# Minibinder design against a putative acetyltransferase from Actinomycetes

Target sequence: MSDDVVLRAARIDDFPAIVEVWRSSVDATYGFVSPEDLLEIERELIPAFLPGLDLTVASVDGRLVGFAGTAGARLAMMFVHDDFRGKGVGTQLLSRVLSDGVTELEVNEDNPDSVEFYRARGFEVVGRSAVDDAGRPYPMLQMRRSDADSGHASPSGL

Starting binder sequence: MKEEWIDILYELYQAIKPLLKKGNPEAHDYFEELYELYLKVKEADEDEFEEIKKELEELSKRVLEFVKKN

Structure prediction before any mutation:
Amino acid sequence: MSDDVVLRAARIDDFPAIVEVWRSSVDATYGFVSPEDLLEIERELIPAFLPGLDLTVASVDGRLVGFAGTAGARLAMMFVHDDFRGKGVGTQLLSRVLSDGVTELEVNEDNPDSVEFYRARGFEVVGRSAVDDAGRPYPMLQMRRSDADSGHASPSGL
Amino acid sequence: MKEEWIDILYELYQAIKPLLKKGNPEAHDYFEELYELYLKVKEADEDEFEEIKKELEELSKRVLEFVKKN
């Protein structure tokens, strides 16, 4: 069967599956974050982080496997289930939020694969914070995409 | 029926979402109430429906009044 990615806005009943996607992704890629901090972030996803975002979910064969959360022009969160990495899910989520007007994001400095993913798609580093939004010692890079019309860079693996 | 109630909860969530985006702490308290009620609806059997309907009506009134004030 073809693995067509379907995008839609999240509903309140998607939130448990969104948390599962987040957990799968960070377990695979966020080894630099302590287990205790990951548990705290997980507990805050539904009550504190997700409700205030414009959330887009990605499904394959009816299974939610990715999501992106935006706040205005900022991409606040984007995660893909570990089993579905490298299959274009992140690219399709990013393309959708770019078409909705996203121009900036933050990404952990210690996640170089994500930094390179965004750089390949027209984002450049414009700033750095030594801590994350909660003040934890996980440095963040601020990245900005200057112009969607000038994005002729060759995207990787799309 | 449960689908109708979930749709109402979703609409209430959408109504408070602008205040959630601004970090309004009362909006976050209401979201927690909405989410708790969603979980009750999800797990409810028919002998709980009257109680849940009352809770939804009361929460809807409070949320809509809150949104009008803000």

All structures and effects on binding described here came from a prediction model's assessment of the interface, and none was measured.

## Round 1: Y13Q and Y38W

With Y13Q in helix 1 and Y38W in helix 2, the binder was inferior to the starting design by the score. Tyr13 had packed against the target's Phe15 and Pro51 and hydrogen-bonded to the Pro51 backbone, whereas glutamine only touched target Ile12 and bonded to its backbone. Trp38 kept target Asp13 but exchanged Ile12 for Pro16, and binder Phe31 lost target Ile46. Reduced cover of the nonpolar surface may explain the result, though neither replacement was tested alone.

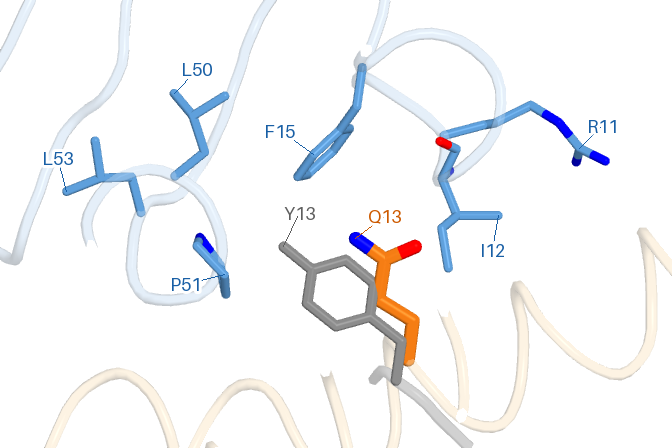
Y13Q near target Ile12, Phe15 and Pro51, with the old side chain in gray, the new one in orange and target residues in blue. Each close-up shows one of several predicted models, with close polar atoms joined by dashes; the description keeps to bonds found in a majority of the models.

## Round 2: L20A and Y35F

Predicted affinity decreased sharply when L20A in helix 1 was paired with Y35F in helix 2. Leu20 had rested on the target's Pro51, and Tyr35 on its Ile12 and Ile46. The model could not place the variant with confidence. Alanine shortened a hydrophobic side chain and phenylalanine removed a hydroxyl, and either loss could have mattered.

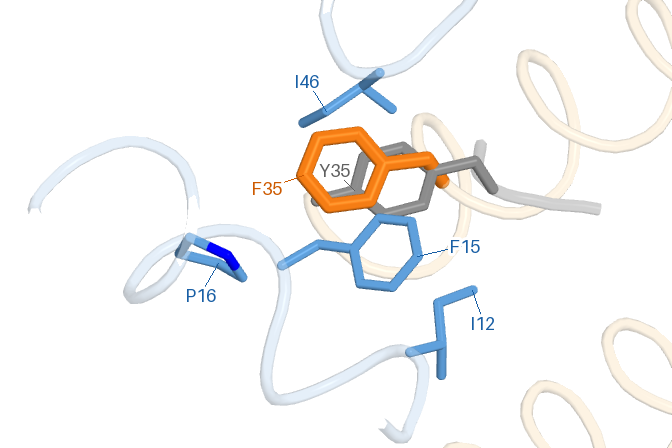
Y35F with target Ile12, Phe15, Pro16 and Ile46.

## Round 3: F31V

F31V, in helix 2, was far inferior by the score. The phenylalanine ring had lain against the target's Phe15, Ile46 and Pro51, and with valine no reliable binding arrangement emerged. Valine is also hydrophobic, so this single replacement suggested that the site needed the reach and shape of the larger side chain.

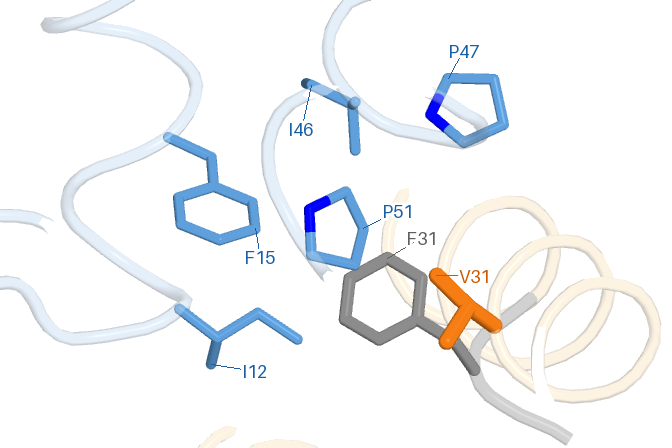
F31V with target Phe15, Ile46 and Pro51.

## Round 4: K17L and Y35A

Combining K17L in helix 1 with Y35A in helix 2 brought a large decrease in predicted affinity. Lys17 had formed a salt bridge with target Asp54 and a hydrogen bond to the backbone of target Leu53, neither of which a leucine side chain can make. Alanine removed the ring that had covered the target's Ile12 and Ile46. The variant's placement was uncertain, and the polar and nonpolar losses could not be separated.

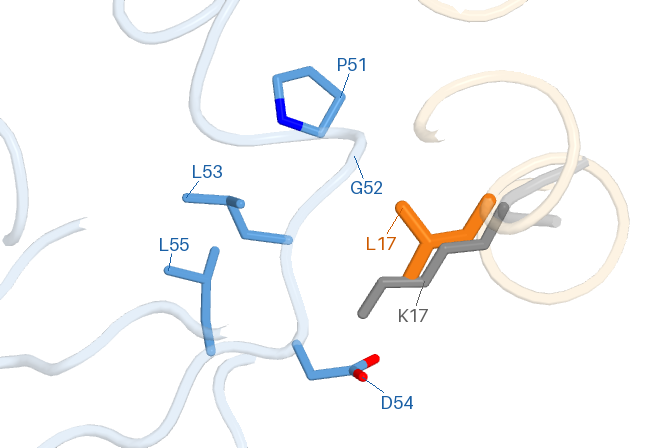
K17L near target Leu53 and Asp54, with the variant laid onto the earlier design's pose.

## Round 5: D7Y and F31Y

The variant carrying D7Y in helix 1 and F31Y in helix 2 was much inferior by the score. No dependable model of its complex was obtained. Tyrosine at position 7 removed the charge that had paired with target Arg11. At position 31 it added a hydroxyl to a ring that had faced the target's nonpolar Phe15, Ile46 and Pro51. Either change might have been costly.

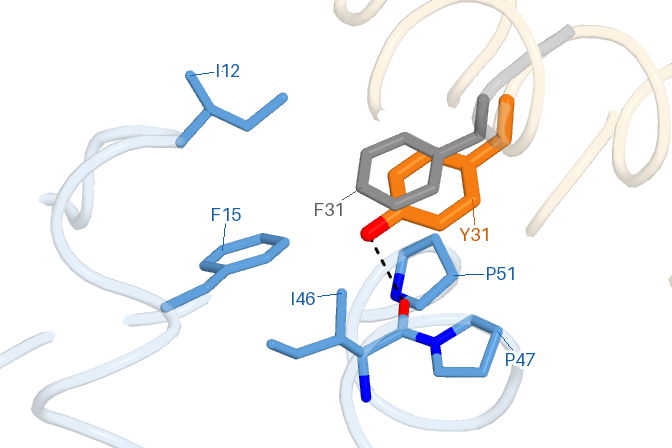
F31Y with target Phe15, Ile46 and Pro51.

## Round 6: F31M and Y35W

Two helix 2 replacements, F31M and Y35W, together decreased predicted affinity. Met31 kept only target Pro51, losing the Phe15 and Ile46 contacts of phenylalanine. The larger Trp35 retained the target's Ile12 and Ile46 and extended to Phe15 and Pro16, while binder Tyr10 gained target Ile12. Tryptophan may have partly made up for the missing ring at position 31, but the starting design remained the incumbent.

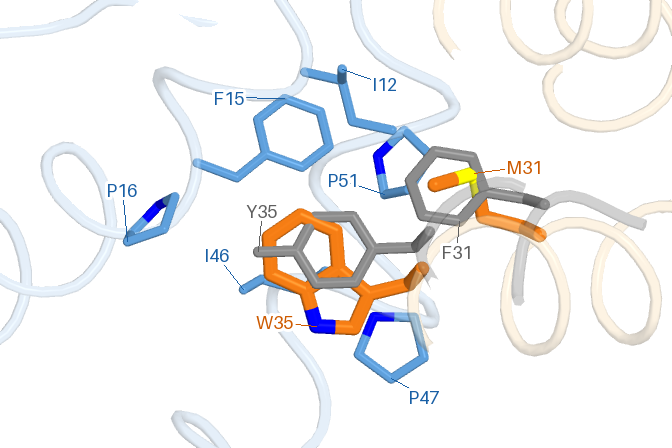
Y35W and F31M with target Ile12, Phe15, Pro16, Ile46 and Pro51.

## Round 7: Y13V and L20I

Y13V and L20I, both in helix 1, gave a design that was inferior by the score. Tyr13 and Leu20 had both packed on target Pro51, with the tyrosine also reaching Phe15 and bonding to the Pro51 backbone. The new contacts could not be read because the docking was uncertain. Valine lacks tyrosine's reach and hydroxyl, and both new residues are β-branched, which tends to suit helices less well.

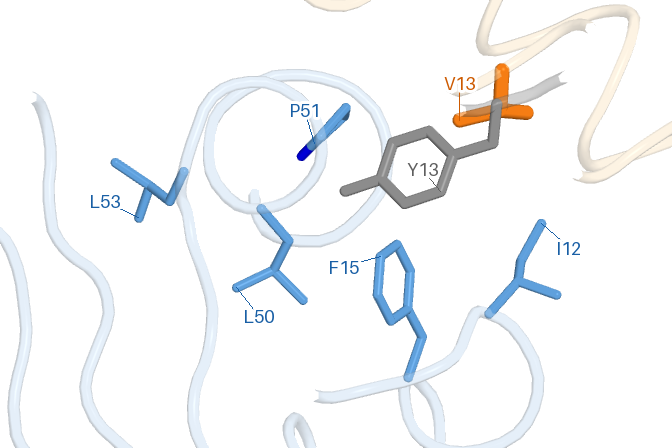
Y13V with target Phe15 and Pro51.

## Round 8: H28F

Predicted affinity increased with H28F in helix 2. His28 had hydrogen-bonded to the backbone of target Pro47, whereas phenylalanine packed on Ala48 and Pro51 in the same target loop. Elsewhere, binder Ile6 gained target Asp13, and binder Phe31 gained target Ile12. A nonpolar ring apparently suited this alanine and proline surface well enough to outweigh the lost hydrogen bond. This variant became the incumbent.

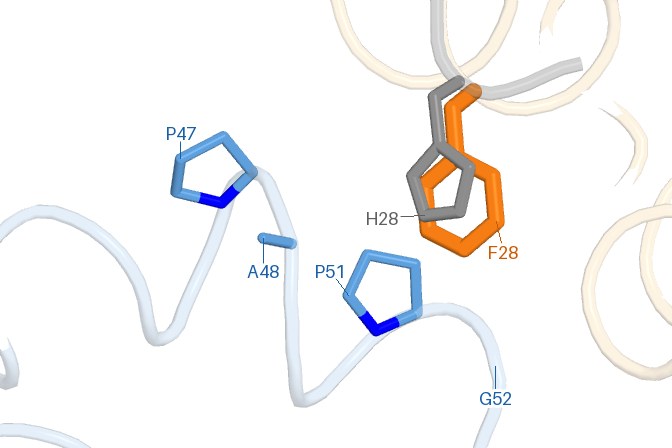
H28F with target Pro47, Ala48 and Pro51.

## Round 9: K21R and Y35M

Against the new incumbent, K21R in helix 1 plus Y35M in helix 2 proved far inferior by the score. Lys21 had made a salt bridge with target Asp54, and Tyr35 had packed on the target's Ile12 and Ile46. The model found no convincing position for the variant. Since arginine preserved the charge, exchanging a rigid ring for flexible methionine seemed the likelier cause, although this round did not isolate it.

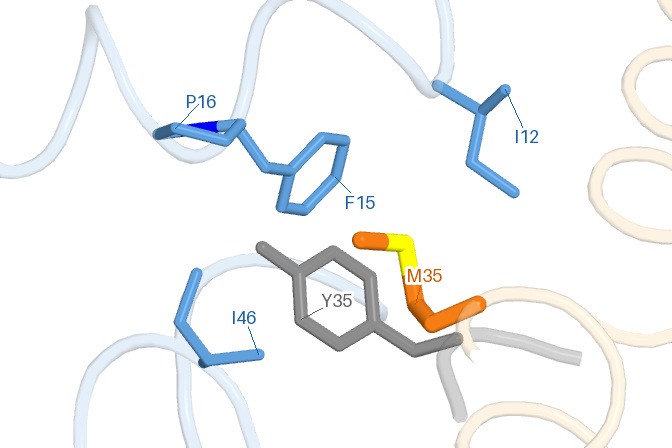
Y35M with target Ile12, Phe15, Pro16 and Ile46.

## Round 10: Y35V

On its own, Y35V in helix 2 decreased predicted affinity steeply. The tyrosine had spanned the target's Ile12 and Ile46, and with the much shorter valine the complex could no longer be modelled confidently. This pointed to a need for a large side chain here. A ring did not guarantee a good result, however, as the paired variants containing phenylalanine or tryptophan had also fallen short.

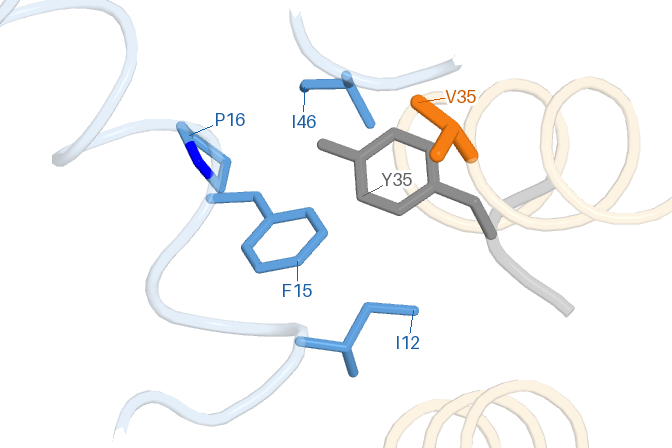
Y35V with target Ile12, Phe15, Pro16 and Ile46.

## Round 11: K17L and F31L

A large drop in predicted affinity followed K17L in helix 1 together with F31L in helix 2. In the incumbent, Lys17 had bonded to the backbone of target Leu53, and Phe31 had contacted the target's Ile12, Phe15, Ile46 and Pro51. The leucines removed a hydrogen-bond donor and a broad aromatic face, and the variant had no trustworthy placement. The result fitted the earlier sensitivity of position 31 but left the role of Lys17 unresolved.

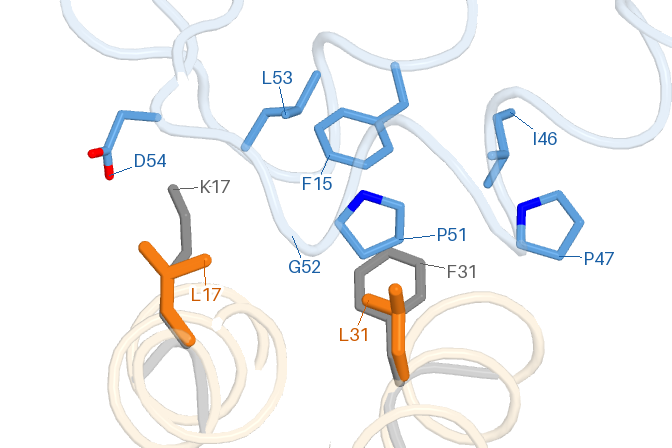
F31L and K17L near target Phe15, Ile46, Pro51, Leu53 and Asp54, with the variant laid onto the earlier design's pose.

## Round 12: L34F

L34F, in helix 2, was inferior to the incumbent by the score. Leucine had only grazed target Ile12, while phenylalanine packed against it, and binder Tyr38 gained a hydrogen bond to target Asp13. Helix 1 lost ground, however: Asp7 and Tyr10 both let go of target Arg11, and Ile6 left target Asp13. The bulkier ring may have shifted the binder, improving local packing at the expense of the neighboring helix.

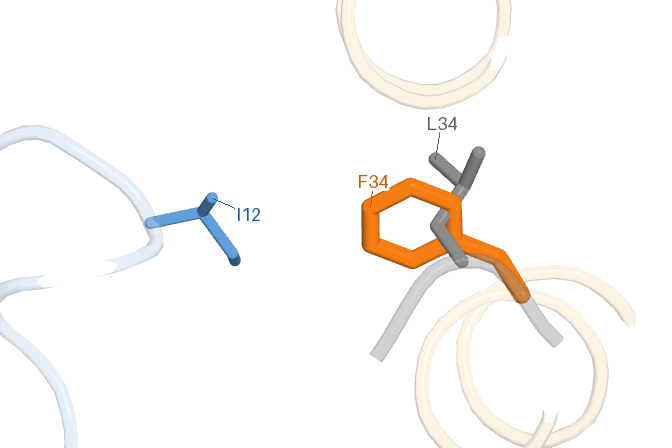
L34F beside target Ile12.

## Round 13: I6V and E32M

Adding I6V in helix 1 and E32M in helix 2 made the design superior by the score. Val6 touched target Asp13 just as isoleucine had. Glu32 had lacked any stable contact, but methionine packed on the target's Ile46 and Pro47. Binder Tyr35 also gained target Pro16, while binder Phe31 lost target Ile46. Placing a flexible hydrophobic side chain against the nonpolar loop was a plausible source of the gain, though it was not tested separately. Both replacements were carried forward.

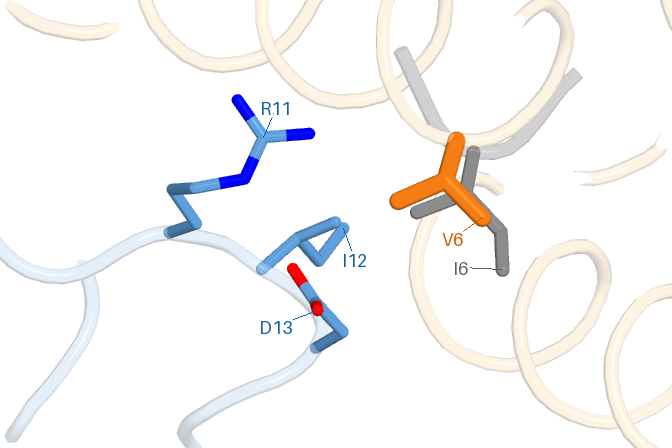
I6V with target Arg11, Ile12 and Asp13.

## Round 14: M32F and Y38R

With M32F and Y38R, both in helix 2, predicted affinity decreased greatly. Met32 had lain against the target's Ile46 and Pro47, and Tyr38 against its Asp13. Arginine could in principle pair with that aspartate, but the model settled on no credible arrangement. A rigid ring may have fitted poorly at position 32, or the tyrosine's packing may have been missed.

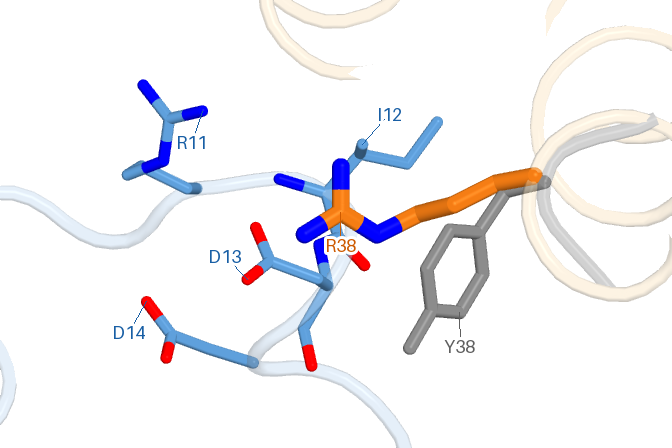
Y38R near target Asp13 and Asp14, with the variant laid onto the earlier design's pose.

## Round 15: K68R

K68R, in helix 3, left predicted affinity essentially unchanged. Neither lysine nor arginine made a lasting contact with the target, so little effect was expected from exchanging one positive side chain for another. The incumbent kept Lys68.

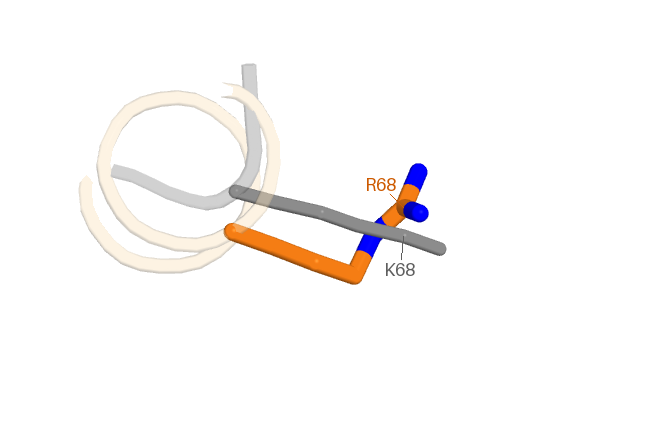
K68R, with no target residue close enough to be drawn.

## Round 16: Y10N

The helix 1 replacement Y10N was far superior by the score. Tyrosine had packed on target Arg11. Asparagine kept that contact and added a hydrogen bond to the backbone of target Ile12. Nearby, binder Tyr13 gained packing on the target's Arg11 and Ile12, and binder Gln14 bonded to the backbone of target Ala10, although binder Lys17 lost its bond to target Leu53.

The short amide probably satisfied an exposed backbone group while letting helix 1 settle closer to this stretch of the target. Asn10 joined the incumbent.

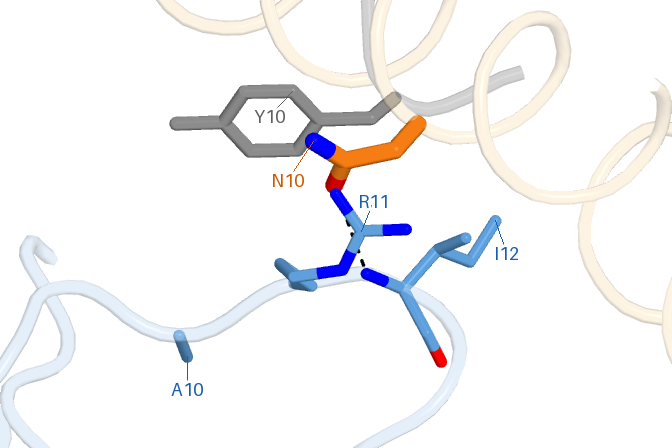
Y10N with target Ala10, Arg11 and Ile12.

## Round 17: L34M

By the score, L34M in helix 2 was comparable to the incumbent. Methionine, like leucine, only brushed target Ile12, and binder Gln14 lost its hydrogen bond to target Ala10 with no evident cost. This marginal position seemed to accept a similarly sized aliphatic residue more readily than the earlier phenylalanine. Leu34 was retained.

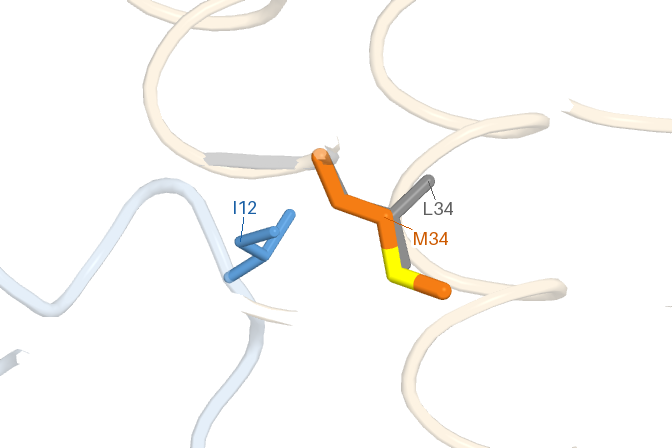
L34M beside target Ile12.

## Round 18: Q14I

Predicted affinity barely moved with Q14I in helix 1. Isoleucine gave up glutamine's hydrogen bond to the backbone of target Ala10 and found no steady partner, and binder Tyr13 lost its packing on target Arg11. As in the previous round, the Ala10 bond appeared dispensable, perhaps because water could satisfy the same backbone group. The incumbent kept Gln14.

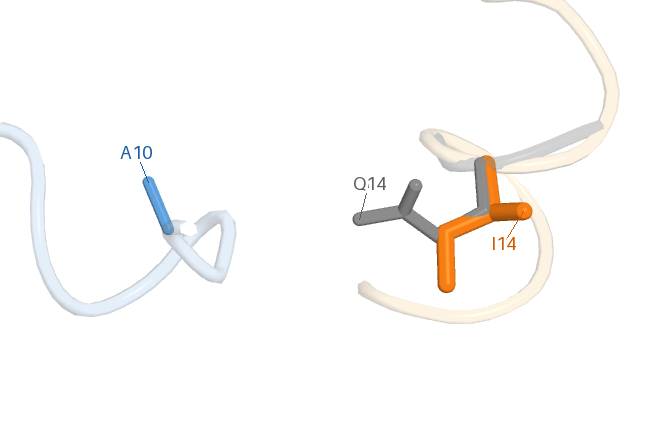
Q14I beside target Ala10.

## Round 19: K21Y

K21Y, in helix 1, was about level with the incumbent by the score. Lysine had packed on target Asp54 and formed a salt bridge with it. Tyrosine instead lay along the target's Gly52, Leu53 and Asp54, and binder Phe28 gained target Gly52. The broader packing may have offset the lost charge pair. The replacement was not adopted.

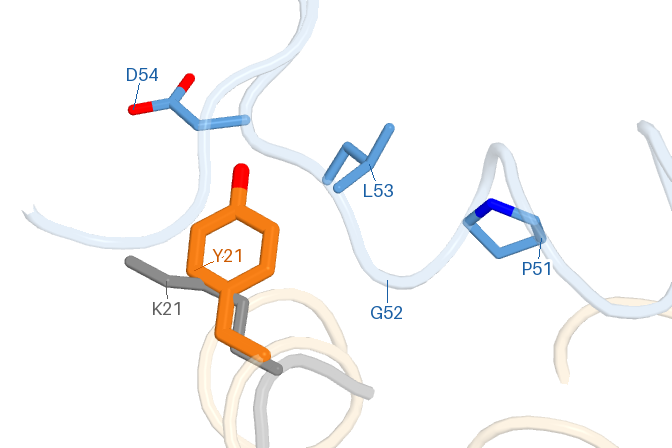
K21Y with target Gly52, Leu53 and Asp54.

## The final design

The best design was the incumbent from round 16, carrying I6V, Y10N, H28F and E32M. It was far superior to the starting binder by the score, and its interface was predicted with confidence.

Final binder sequence: MKEEWVDILNELYQAIKPLLKKGNPEAFDYFMELYELYLKVKEADEDEFEEIKKELEELSKRVLEFVKKN

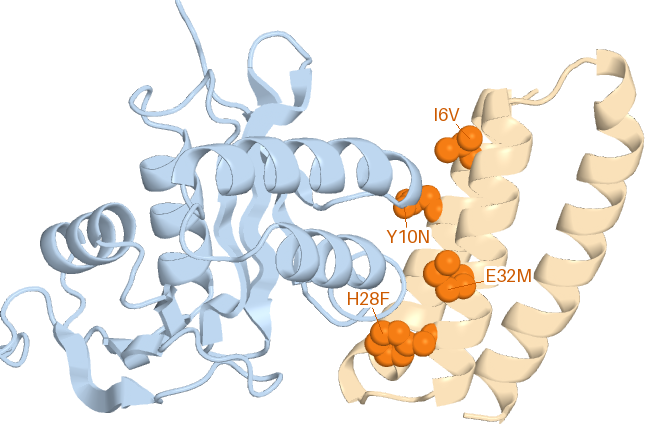
The whole final complex, with the target in pale blue, the binder in pale orange and the side chains that differ from the start as orange spheres.

## What the predictions favored against this target

The predictions favored large hydrophobic side chains on binder helix 2, covering the target's Ile12, Phe15 and Pro16 and its loop from Ile46 to Pro51. Phe31 and Tyr35 were central: valine at either position was very costly, and no variant that altered either matched its incumbent. Phenylalanine was preferred to histidine at position 28, against target Ala48 and Pro51. Methionine at position 32 extended the cover to target Ile46 and Pro47, though its benefit was seen only alongside Val6.

On helix 1, the clearest preference was for the small, polar Asn10, bonded to the backbone of target Ile12. The favored design also kept Tyr13, Leu20 and helix 2's Tyr38 for packing, with Asp7 opposite target Arg11 and Lys17 opposite target Asp54. These residues were replaced only in paired edits, so their individual importance remained uncertain. Position 21 accepted lysine or tyrosine, position 14 did not need its hydrogen bond, and a conservative change at position 68 made no appreciable difference.

The predictions argued against shrinking the rings at positions 31 and 35, and against a bulky ring at position 34, where closer local packing came with lost contacts on helix 1.